# Fitting a helical minibinder to an Enterococcus Nudix protein

An arginine on a helix, just after a leucine and a proline, marks one end of the binding site on this Nudix hydrolase domain-containing protein from Enterococcus. From there, the site runs across hydrophobic side chains on a sheet to a strand bearing acidic residues. A 74-residue minibinder lays two helices over this surface.

Target sequence: MENRLIAHSLIENNGKYLLIKRSEIKRGKKNFYPAYWDIPGGTVEDGELPRQAAIRECQEEVGLRITIGQIIHEDSNVDQDKVFTRLVYRGQLSENSEDLVITLDPQEHTDYRWVTSLADLPGEKIVPYLYEILGETMERGN

Starting binder sequence: HPPGPAERRRLEAELRQIKADGYRELQALINERQKAWARFGSTAALERYFRPRIIAVAERIDDRIEARERKINQ

In silico complex, binder last:
């Protein structure tokens, strides 16, 4: 079974976290977690460490430069014939909140939102690991 | 005091080595988890054992990188 290492950054500004909405279709195929809210992140490349990948993916996916703080979460899951290992870092903005320009890659993400909690996204689909990362309980019926 | 050119090159070479060694160490631990799958009764049990170990390795690698980067950027 193939192992894939994933790195994410949880970015906080003024008490809010940056979430991004996954596209439904990616490269002509149904996406994983289509239309689910997620955080910036992606596959750690060959010769790359998870912290480098978290920084790179943040730049690519939301156009922000960050530094990496501590690891705040790890999990793994099996999907098809792959094992995904996810490391989540606290991402720190360089300095100025007035420099925040969110630029999405429309082939991968269709929306973004700064949230204080997942309750700010009522009726939305949210990747399951965000509940643990933010210390929130999935609502009944999810 | 920022490092001079020779010291900077030495620190950068150390960073490359730390990254290469760290990549191998982290992948080896993840491969151990994959081989251990059959010994654990559930995904939750496997993750409970390996999560703190994976985090510790990743944090140690990050600490080594940060120490060198701090010297380069002083």

All structures and outcomes here are computed predictions, and none has been checked by experiment. Each trial makes one edit to the current lead, the best binder so far, and is judged against it.

## The sheet and its borders

What happens with Tyr23Phe, which removes a hydroxyl from the binder's first helix?

Result: The edit is predicted to be harmless, and the starting design remains the current lead. A hydrogen bond to target Asp46 gives way to packing against target Leu5, apparently an even trade.

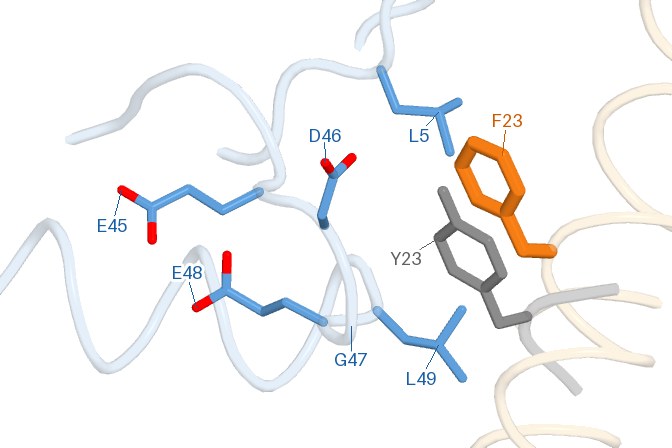
Tyr23Phe, with the old side chain gray, the new one orange, and target residues including Leu5 and Asp46 blue. In every panel, a dashed line is a polar contact in that particular model; some don't hold up in repeat predictions, and the text doesn't count them.

How does Ile54Arg, in the second helix, fare?

Result: It is predicted to weaken binding greatly and is dropped. The isoleucine rests against target Glu74, so arginine might seem a natural partner, but the variant cannot be placed reliably on the target. The long, charged side chain may simply not fit.

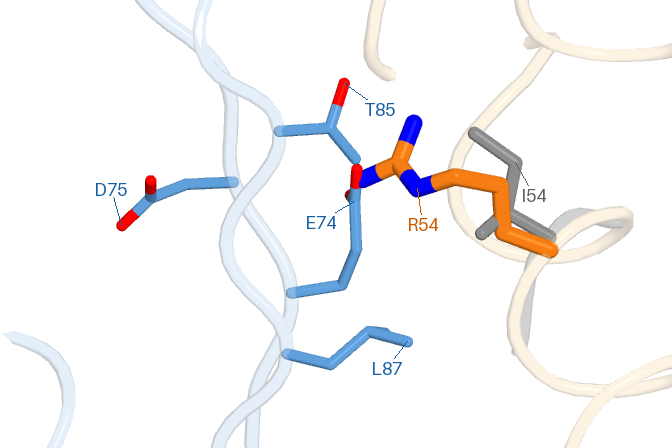
Ile54Arg laid onto the earlier design's pose, near target Glu74, Thr85 and Leu87.

What does Ser42Arg do in the loop between the binder's helices?

Result: This variant is predicted to bind far more tightly and becomes the current lead. Serine has no steady target contact, whereas arginine hydrogen-bonds to the backbone of target Ser76. Its reach probably gives the loop an anchor, although contacts elsewhere also rearrange.

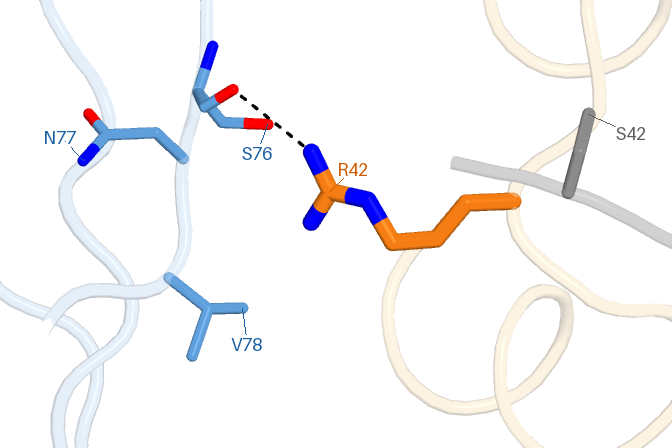
Ser42Arg beside target Ser76, Asn77 and Val78.

What follows when Ala58Tyr puts a ring on the second helix?

Result: The edit is predicted to destabilize the complex severely, so alanine stays. Alanine only grazes target Ile71 and Leu87. Tyrosine reaches target Leu5, Pro50 and Leu87, but the binder shifts, and its Lys19, Tyr23 and Leu26 lose packing contacts. The ring seems too large for the space.

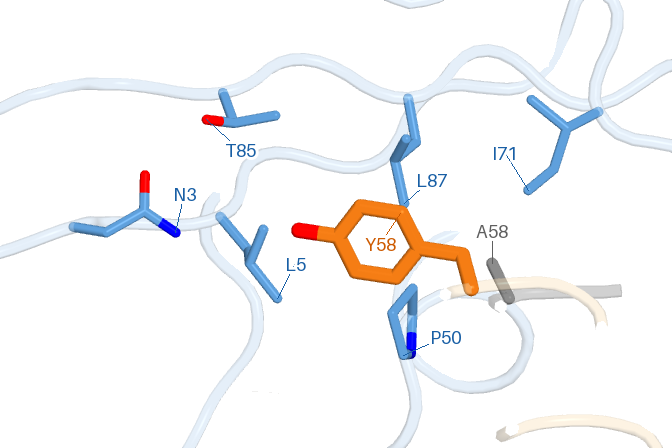
Ala58Tyr among target Leu5, Pro50, Ile71 and Leu87.

And a ring on the first helix, Gln27Phe?

Result: It is predicted to strengthen binding and joins Ser42Arg in the current lead. Glutamine hydrogen-bonds to target Asn3 and touches target Leu5, while phenylalanine packs against both. A broad nonpolar face likely suits this patch, and binder Lys19 and Tyr23 also gain hydrogen bonds to the target backbone.

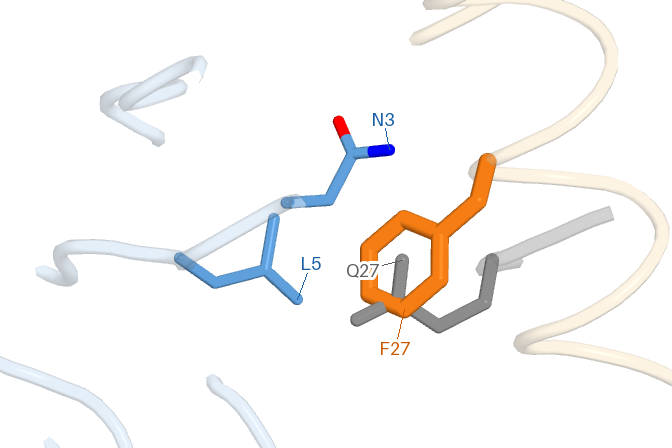
Gln27Phe with target Asn3 and Leu5.

How does the branched side chain of Ala58Ile compare with alanine?

Result: Predicted binding is about the same, and the edit is not kept. Isoleucine makes fuller contact with target Ile71 and Leu87, but binder Glu59 loses its hydrogen bond to the Ile71 backbone. Gains and losses may cancel.

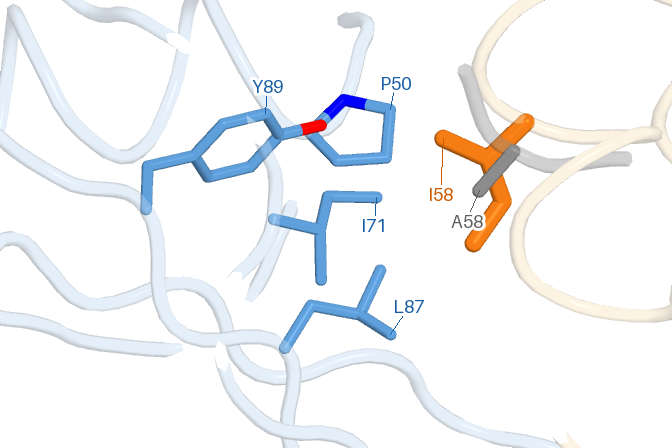
Ala58Ile near target Ile71, Leu87 and Tyr89.

## Around target Leu49 and Arg51

What if Ile65Gly removes a side chain from the second helix?

Result: The edit is predicted to be helpful and is carried forward. Isoleucine leans on target Leu49, which glycine hardly reaches. However, binder Lys19, Ala58 and Asp62 gain packing against target Gly47, Leu87 and Pro50, respectively. Less bulk may let the helices settle closer, outweighing glycine's usual cost in a helix.

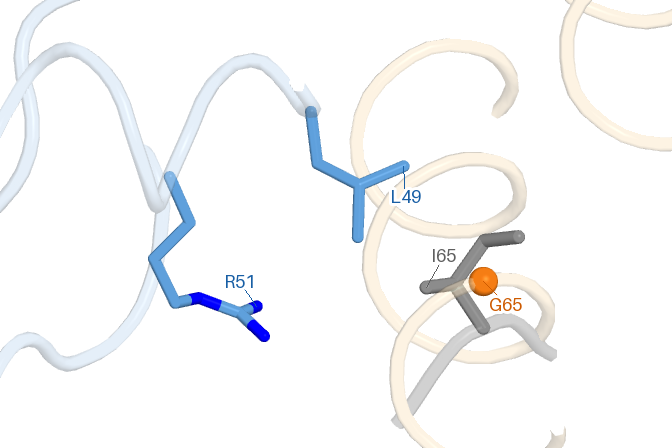
Ile65Gly beside target Leu49 and Arg51.

Does removing a charge with Asp62Asn matter?

Result: The swap is predicted to be harmless, leaving the current lead unchanged. Asparagine loses the salt bridge to target Arg51 but keeps the packing against target Pro50 and Arg51, along with hydrogen bonds to target Tyr89 and the Arg51 backbone. Binder Glu59 forms a new bridge to that arginine, perhaps compensating.

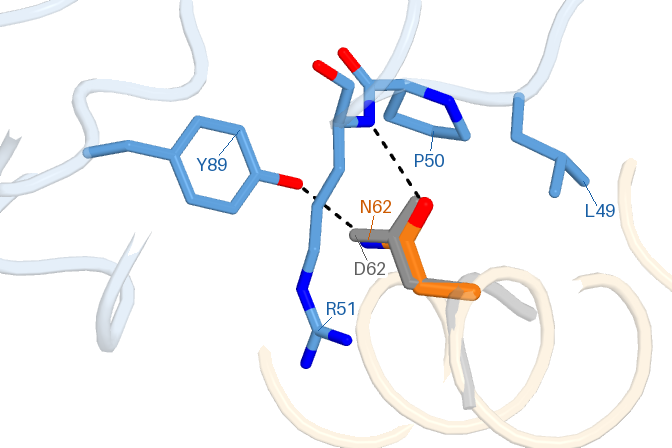
Asp62Asn with target Pro50, Arg51 and Tyr89.

What about Glu66Val, one helical turn along?

Result: Little changes in predicted binding, so glutamate stays. Valine still touches target Arg51, although salt bridges to it from binder positions 62, 63 and 66 disappear. These charge pairs may contribute little overall.

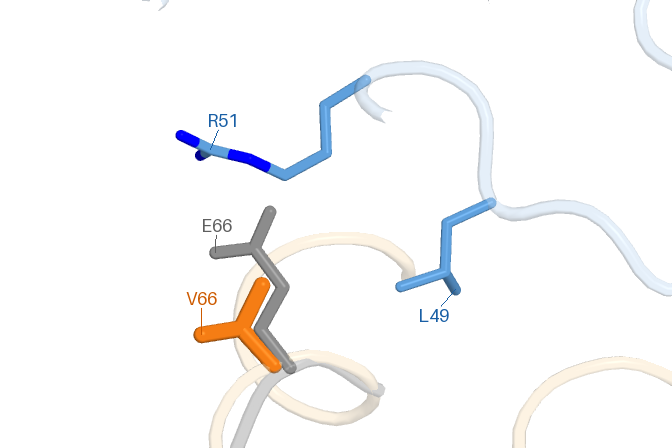
Glu66Val next to target Leu49 and Arg51.

How does the site respond to Asp62Tyr?

Result: The variant is predicted to bind more weakly and is set aside. Tyrosine keeps only the packing against target Arg51, losing aspartate's salt bridge, hydrogen bonds and contact with target Pro50. Neighbouring salt bridges also break. Since asparagine is tolerated, size and hydrogen bonding probably matter more here than charge.

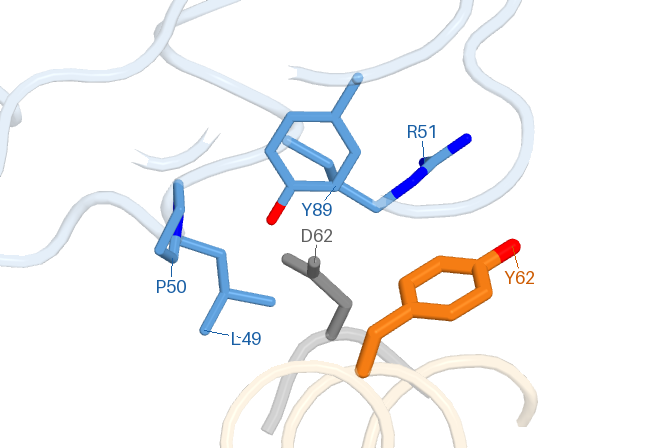
Asp62Tyr with target Pro50, Arg51 and Tyr89.

## Along the first helix

What comes of making binder position 34 nonpolar with Gln34Leu?

Result: The edit is predicted to be neutral and is not adopted. Both side chains lie against target Val83, suggesting that this contact does not need the amide.

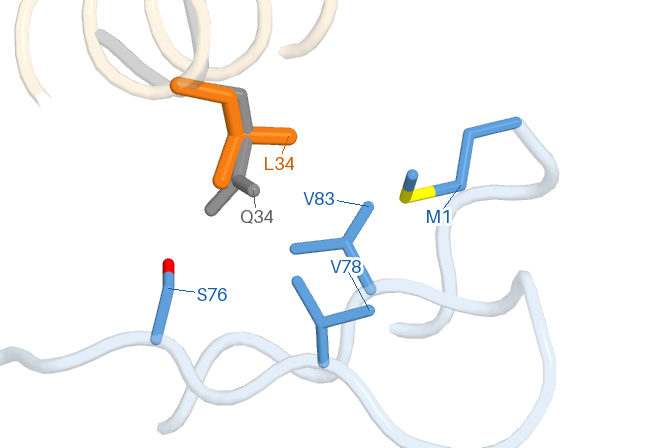
Gln34Leu near target Val78 and Val83.

What happens when Tyr23Met exchanges a ring for a flexible chain?

Result: Binding is predicted to hold steady, and tyrosine remains. Methionine covers the same target residues, Leu5 and Pro50, without tyrosine's hydrogen bond to the backbone of target Glu48. As with phenylalanine, nonpolar contact appears sufficient.

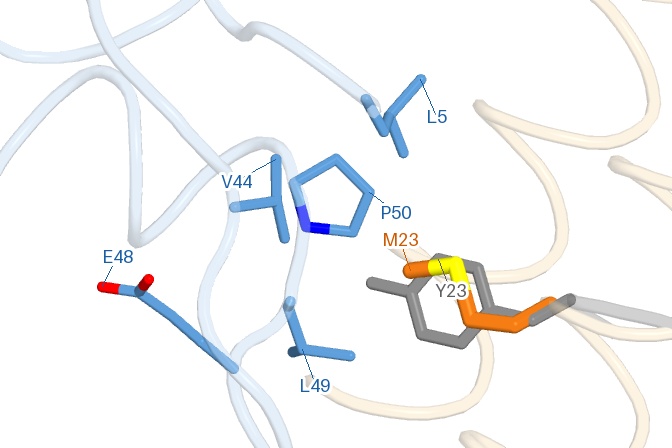
Tyr23Met beside target Leu5, Glu48 and Pro50.

## Along the second helix

Does Glu59Gln, an acid-to-amide edit, make a difference?

Result: It is predicted to be harmless, and the current lead stands. Glutamine preserves the hydrogen bond to the backbone of target Ile71, which requires no charge, though it no longer packs against that residue.

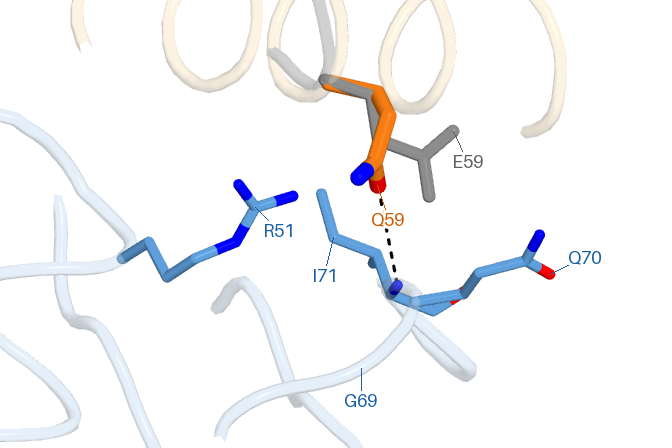
Glu59Gln near target Gln70 and Ile71.

What does Arg51Tyr do at the binder's own position 51?

Result: The complex is predicted to be about as stable, so arginine is retained. Salt bridges to target Glu74 and Glu132 vanish, but tyrosine packs against target His73 and Glu74, and the backbone hydrogen bond moves from target Glu74 to Ile72. One set of contacts seems to replace the other.

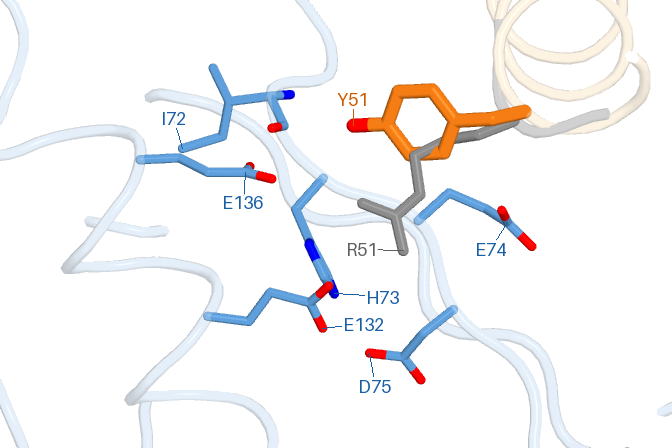
Arg51Tyr with target Ile72, His73, Glu74 and Glu132.

How does trimming one carbon with Ile54Val play out?

Result: No real change in binding is predicted, and isoleucine stays. Valine likewise rests against target Glu74. Together with the arginine trial, this suggests that a compact nonpolar side chain suits the position.

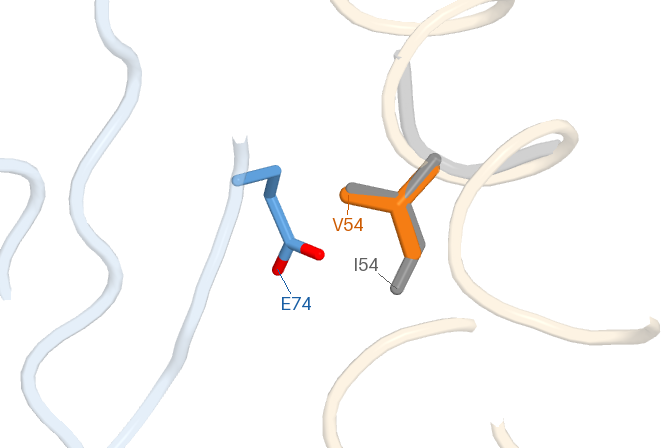
Ile54Val beside target Glu74.

What is the effect of the large ring in Glu66Trp?

Result: The variant is predicted to bind about as tightly and is not kept. Tryptophan retains contact with target Arg51 and adds target Leu49, while the same salt bridges disappear as with valine. The position appears tolerant of both size and charge changes.

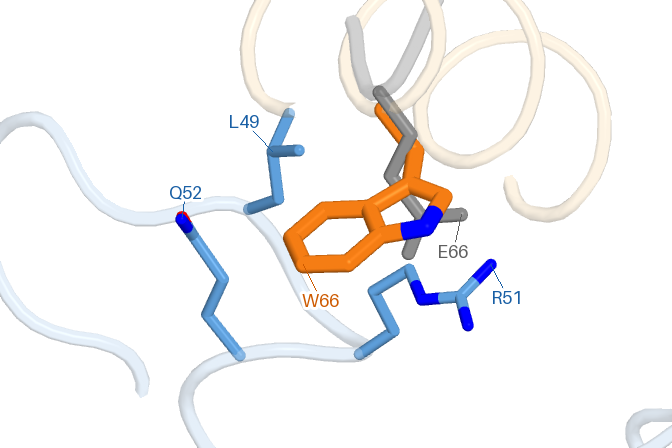
Glu66Trp near target Leu49, Arg51 and Gln52.

## The whole interface

The best design carries Gln27Phe + Ser42Arg + Ile65Gly and is predicted to bind far more tightly than the start.

Final binder sequence: HPPGPAERRRLEAELRQIKADGYRELFALINERQKAWARFGRTAALERYFRPRIIAVAERIDDRGEARERKINQ

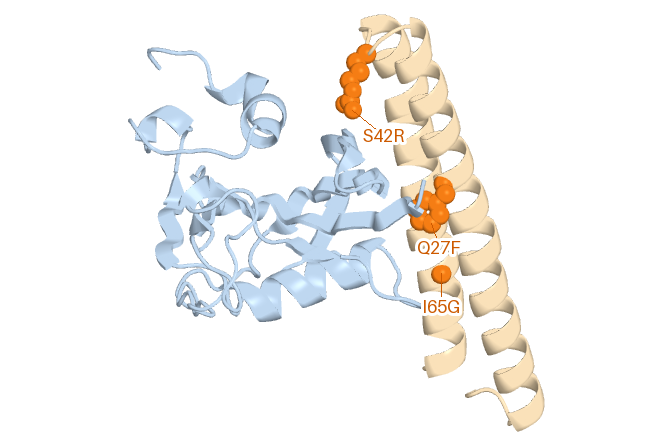
The final complex, with the target pale blue, the binder pale orange and the side chains that differ from the start as orange spheres.

The predictions favor a binder that covers target Leu5 with hydrophobic side chains at positions 23, 26 and 27, particularly phenylalanine at 27, and reaches the backbone of target Ser76 with arginine at 42. On the second helix, they favor isoleucine or valine at 54, alanine or isoleucine at 58, and glycine over isoleucine at 65. Position 62 suits a short hydrogen-bonding residue, aspartate or asparagine, facing target Arg51 and Tyr89.

Binder positions 34, 51, 59 and 66 accept the alternatives tried, and several salt bridges appear dispensable. The choices to avoid, each predicted to be harmful, are arginine at binder position 54 and tyrosine at 58 or 62.